How do you grip a surface where greasy side chains lie beside polar loops and charged lysines? A binder has to cover the hydrocarbon while offering hydrogen bonds to the polar groups it takes away from water. That is the problem posed by our target, a glutaredoxin family protein from Aquificae.

Here is the target sequence: MKEVKVISAVNCANCEALFQLVKDAVKNFGLNAKVEKVVDFKEVAKCGVLTTPILVVDGKVKHAGKPLPTLDQLKELIEE

And here is the nanobody we start from: AVQLQASGGGFVQPGGSLRLSCAASGFTSSILIMGWFRQAPGKEREFVSAIFIRTDRTYYADSVKGRFTISRDNSKNTVYLQMNSLRAEDTATYYCAALVRVYDADGKDADEFYWGQGTQVTVSS

Computed backbone of the complex, before any changes:
Amino acid sequence: MKEVKVISAVNCANCEALFQLVKDAVKNFGLNAKVEKVVDFKEVAKCGVLTTPILVVDGKVKHAGKPLPTLDQLKELIEE
Amino acid sequence: AVQLQASGGGFVQPGGSLRLSCAASGFTSSILIMGWFRQAPGKEREFVSAIFIRTDRTYYADSVKGRFTISRDNSKNTVYLQMNSLRAEDTATYYCAALVRVYDADGKDADEFYWGQGTQVTVSS
Repeated sequence: MKEVKVISAVNCANCEALFQLVKDAVKNFGLNAKVEKVVDFKEVAKCGVLTTPILVVDGKVKHAGKPLPTLDQLKELIEE
Repeated sequence: AVQLQASGGGFVQPGGSLRLSCAASGFTSSILIMGWFRQAPGKEREFVSAIFIRTDRTYYADSVKGRFTISRDNSKNTVYLQMNSLRAEDTATYYCAALVRVYDADGKDADEFYWGQGTQVTVSS
């Protein structure tokens, strides 16, 4: 089971959008993943990337910032 | 124009002190967080310290805790990093950063990072 986190410093519309897109990708493609939303600046700083929202899959940063990934891109980012 | 102007770097011996300043100007949107990051040659940029503007809540990397203090001037959009007990491993280019809440025409918010130019800190015996 993949552990997917959507990390942001503060909650925002783009952060909610990425979280929803990830949930949609997991459902639409039947991915074996659990998805968590994390709103914590200290967690952003630990990622070493200072663009939000951040997509983390099994502890690895897969995406940061805009533009947000498409559903097909999210499938690839989560499965790798 | 939006600017983050960092200053106060220099050369110092181990055990010495420096105070960095970062002044924010031209922002029409709310600044949520201001902070400091650093990058040594051949290394990735790393977090040093940050302050939440609304609450004055502060954060520090473990490597600087107890030695560095972040603060701000309430009358200005300026943050300071007081660096005490400096060590050779603190040698880096120090970058000021701001996390800003911006709104589009539909009223949807987004958080954007802005970066200043670096100021060099060199700690050498």

Numbering runs sequentially along each chain and follows no antibody scheme. Every structure and every effect on binding is a computed judgment of the interface, with nothing measured.

We begin with F113S, in the binder's CDR3 loop, where phenylalanine rests against target L50 and T51. Built from the starting design, this candidate is predicted to be the stronger binder, and we carry it forward. Serine keeps both neighbours and adds a hydrogen bond to T51, which may explain the gain, although contacts also shift elsewhere.

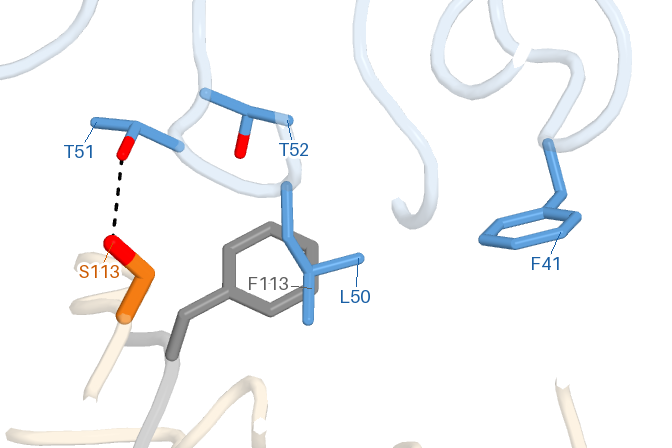
F113S, with the old side chain in gray, the new one in orange, and target F41, L50, T51 and T52 in blue. Only one of the repeated predictions is pictured each time, with dashes for its possible hydrogen bonds; the text follows the consensus of the predictions, so the two can differ.

S113R replaces that serine, with its bond to target T51, by arginine. Under this replacement, the interface is expected to become far weaker, so serine stays. The model cannot place the binder reliably; perhaps a long, charged side chain is hard to accommodate beside target L50.

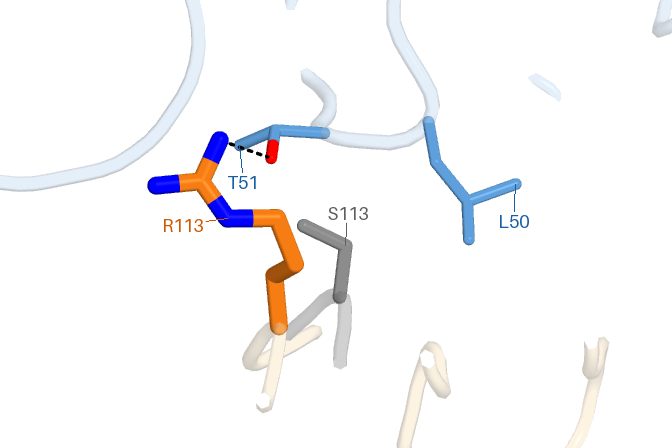
S113R beside target L50 and T51.

A98M lengthens a CDR3 alanine that only grazes target L50. Per the model, it probably leaves recognition of the target about the same, and we keep alanine. Methionine also just brushes L50, so its extra length apparently finds nothing to hold.

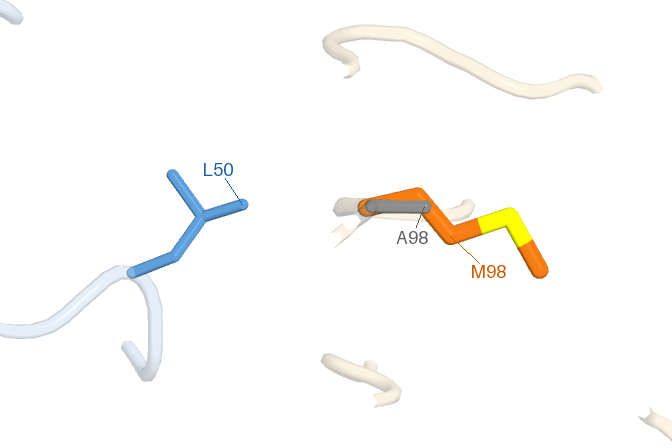
A98M with target L50.

S113Q puts a neutral amide where serine meets target L50 and T51. Made from the best design so far, this candidate is the weaker binder in the prediction, and we drop it. No dependable pose emerges, but polarity alone seems insufficient to stand in for serine.

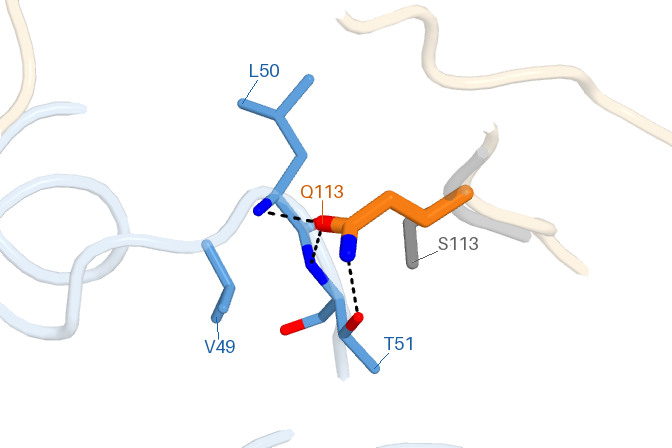
S113Q near target V49, L50 and T51.

Now consider A110Y, at a CDR3 alanine lying against target N14. With it, the modelled interface becomes stronger, and we keep it. Tyrosine reaches both N14 and target K66, while binder D104 gains a hydrogen bond to N14 and a salt bridge with K66. The backbone of binder K108 also bonds to N14. The ring plausibly fills space and steadies the loop for these polar contacts.

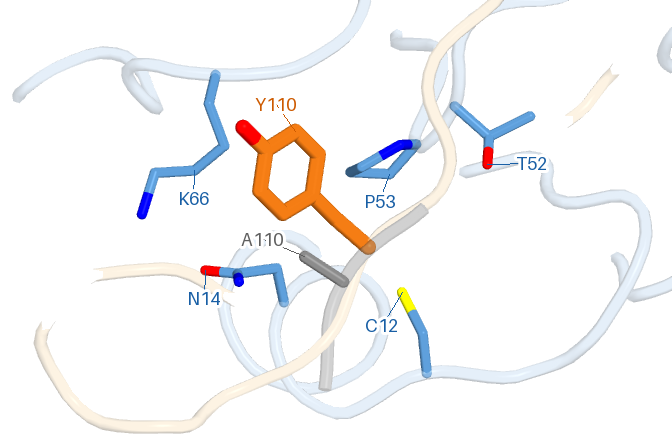
A110Y among target C12, N14, T52, P53 and K66.

Over in CDR2, Y59H changes a tyrosine that touches target F41 and K42. The model suggests that recognition is essentially unchanged, so tyrosine remains. Histidine touches the same pair, and binder D111 picks up a hydrogen bond to target T52. Either ring seems adequate here.

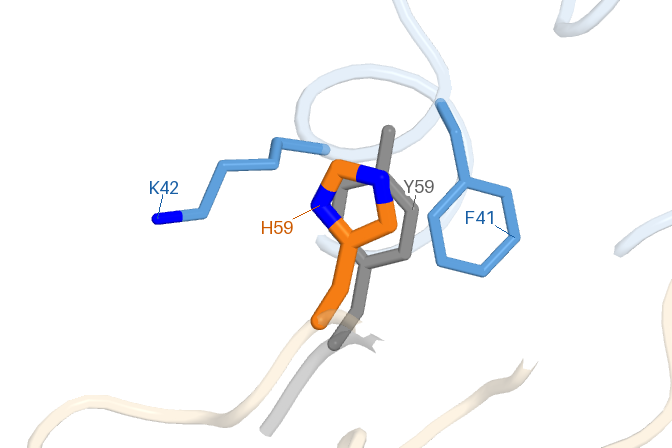
Y59H next to target F41 and K42.

F52L, also in CDR2, replaces a phenylalanine that leans on target F41. Against the best design so far, this candidate is computed to be the weaker binder, and we set it aside. Leucine makes no lasting contact with the target, probably because it lacks the ring's reach and flat face.

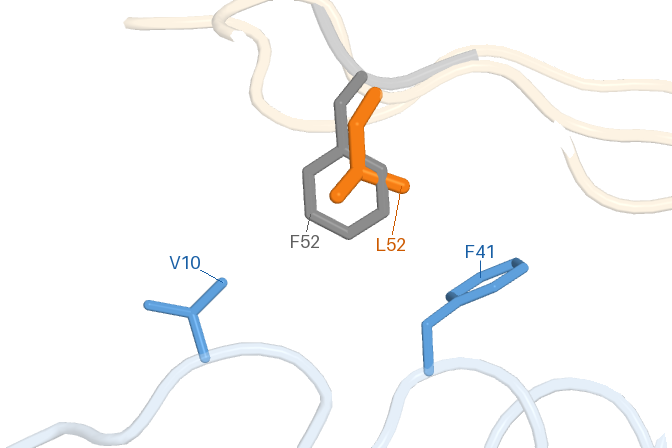
F52L with target V10 and F41.

In CDR1, I33Y alters another neighbour of target F41. Under I33Y, the interface is predicted to strengthen, so the best design so far now carries I33Y+A110Y+F113S. Tyrosine holds F41 and extends to target A9, while binder F52 loses touch with F41. The larger side chain may help by spanning from the target's helix to its neighbouring loop.

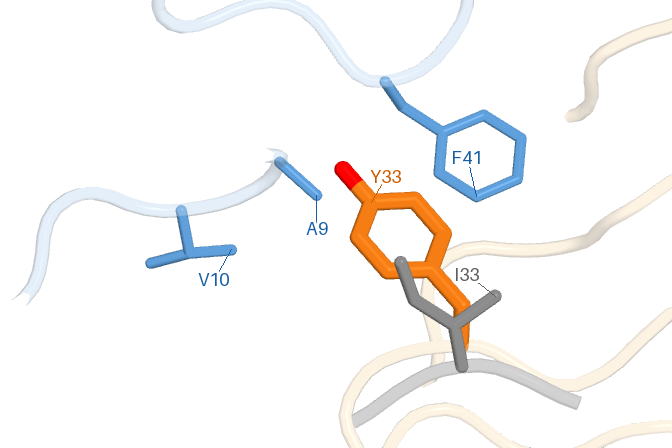
I33Y with target A9, V10 and F41.

R101M replaces a CDR3 arginine that hydrogen bonds to the backbone of target V10 and N11. Per the model, it probably impairs recognition severely, and arginine stays. Methionine finds no stable contact. It is long and flexible too, but cannot donate those hydrogen bonds, which is the likely cost.

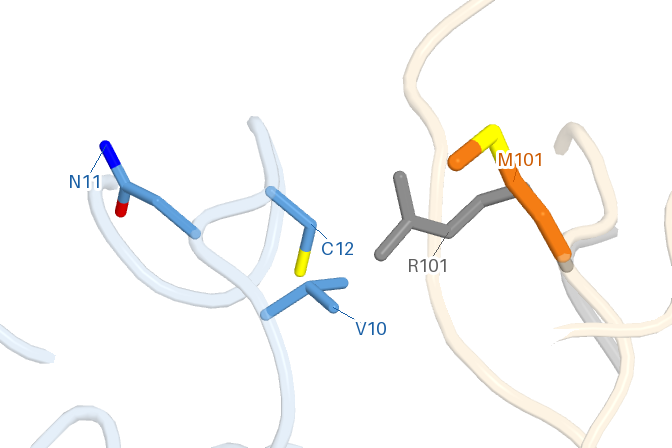
R101M beside target V10, N11 and C12.

D109P changes a CDR3 aspartate that sits against target C12, bonds through its side chain to the backbone of target A13, and through its own backbone to target N14. The resulting candidate is predicted to be a far weaker binder, and we discard it. There is no trustworthy pose to inspect, but proline lacks both the carboxylate and the backbone NH, and could also distort the loop.

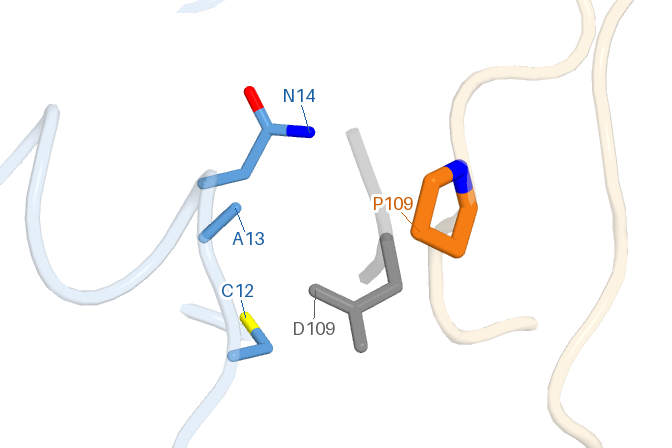
D109P, laid onto the earlier design's pose, with target C12, A13 and N14.

What about D109E, which lengthens that same contact with target C12, A13 and N14 by one methylene? Here the interface is expected to become far weaker, and aspartate stays. Again the binder's placement is uncertain. Target A13 begins a helix, where exposed backbone NH groups welcome a carboxylate, so the fit may depend on exact reach as well as charge.

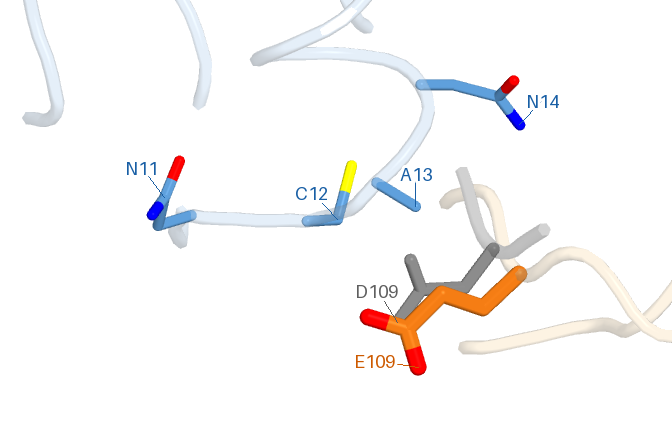
D109E near target N11, C12, A13 and N14.

A98S adds a hydroxyl to an alanine that by now has no persistent target contact. According to the model, recognition probably stays about the same, and we retain alanine. Serine only skims target L50, as methionine does, which suggests a peripheral position.

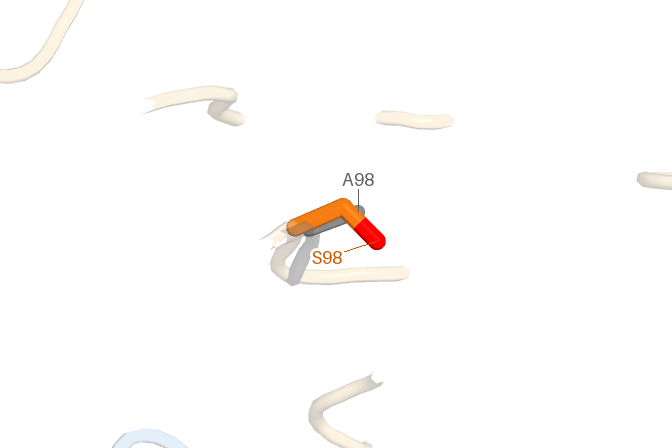
A98S, with no target residue close enough to be drawn.

S113Y puts a phenol ring in place of the serine that touches target L50 and hydrogen bonds to target T51. Built on the best design so far, this candidate is modelled as the weaker binder and is not kept. Tyrosine lies against L50 and makes a backbone-to-backbone bond with it, but the T51 bonds vanish and binder L99 leaves L50. The exchange apparently does not pay.

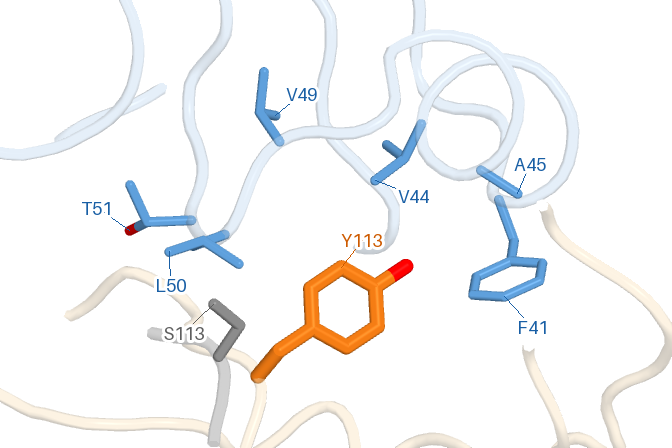
S113Y among target F41, V44, A45, V49, L50 and T51.

R101W offers an indole where arginine bonds to the backbone of target V10 and N11. Under it, the computed interface becomes far weaker, so we keep arginine. Tryptophan settles on nothing, and binder D104 and K108 lose their bonds to target N14. As with methionine, bulk seems no substitute for arginine's hydrogen bonding.

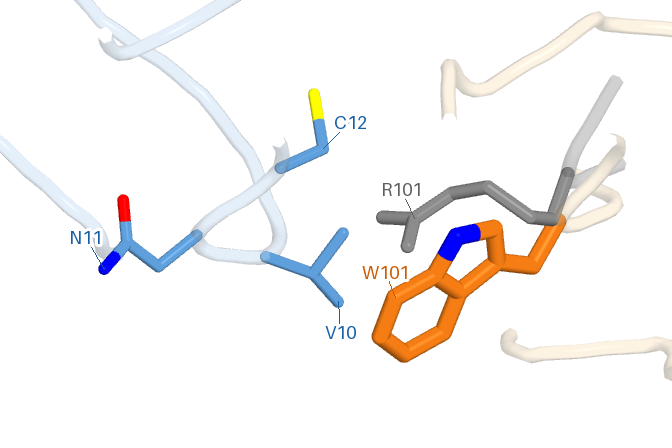
R101W beside target V10, N11 and C12.

D109Y brings a ring to the aspartate's place against target C12, A13 and N14. The model indicates that it probably harms recognition greatly, and we leave it behind. No reliable pose results. Taken with proline and glutamate, this points to a need for a short carboxylate.

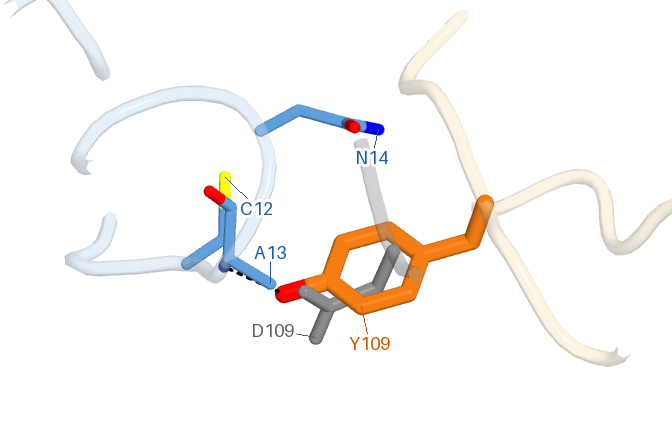
D109Y with target C12, A13 and N14.

S113F returns the original phenylalanine to the spot where serine contacts target L50 and bonds to target T51. Made from the best design so far, this candidate is predicted to be a far stronger binder, and we adopt it. The ring now nestles among target F41, V44 and L50, and its backbone bonds to that of L50. Meanwhile the backbone of binder D111 bonds to target T51 and T52.

At the start, this same phenylalanine touches only L50 and T51 and loses to serine. Since then we have added I33Y+A110Y, which presumably lets it sit differently, though we cannot say which replacement is responsible. Such greasy surroundings might also penalize tyrosine's hydroxyl.

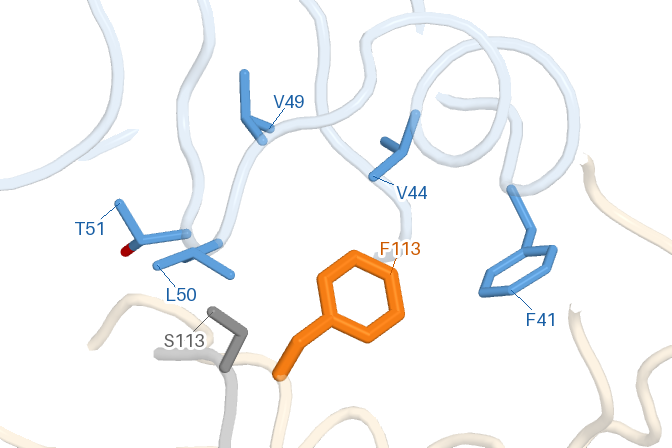
S113F among target F41, V44, V49, L50 and T51.

Y33I restores isoleucine where tyrosine now covers target A9, V10 and F41. With this replacement, the interface is expected to become far weaker, so tyrosine stays. Isoleucine holds only F41, and binder F52 loses target V10, among other shifts. That supports the idea that the ring ties the two target segments together.

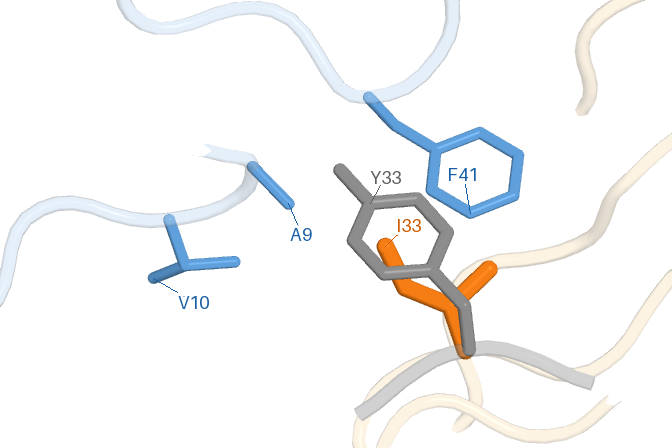
Y33I with target A9, V10 and F41.

The best design overall is therefore I33Y+A110Y, with phenylalanine back at position 113, and it is predicted to bind far better than the start.

Here is its sequence: AVQLQASGGGFVQPGGSLRLSCAASGFTSSILYMGWFRQAPGKEREFVSAIFIRTDRTYYADSVKGRFTISRDNSKNTVYLQMNSLRAEDTATYYCAALVRVYDADGKDYDEFYWGQGTQVTVSS

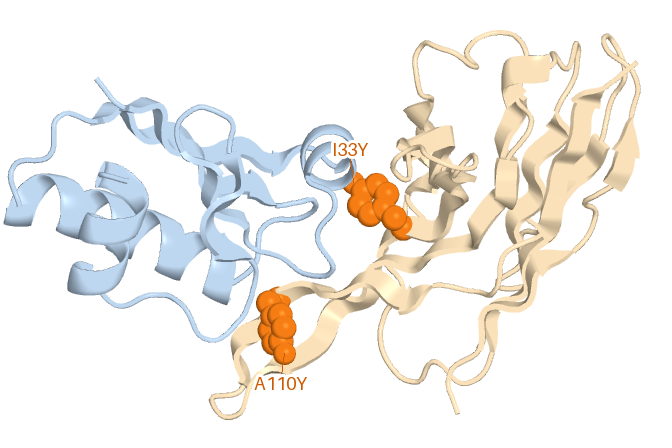
The whole final complex, with the target in pale blue, the binder in pale orange, and the side chains of I33Y+A110Y as orange spheres.

So what does this target want? For its greasy surface, the predictions favor aromatic rings: binder Y33 across target A9, V10 and F41, and binder F113 against target F41, V44 and L50, with support from binder F52. For its exposed backbone, they favor precise polar partners: binder R101 at target V10 and N11, and binder D109 at the start of the helix. Binder Y110 and D104 add a ring and a carboxylate beside target N14 and K66.

Binder positions 59 and 98 tolerate the replacements tried, without predicted benefit. The predictions argue against replacing R101 or D109, even with a close relative in the aspartate's case, against trading the rings at 33 or 52 for branched aliphatic side chains, and against large polar side chains at 113. They favor phenylalanine over serine there once both new tyrosines are present, so a choice made early deserves another look when the rest of the interface changes.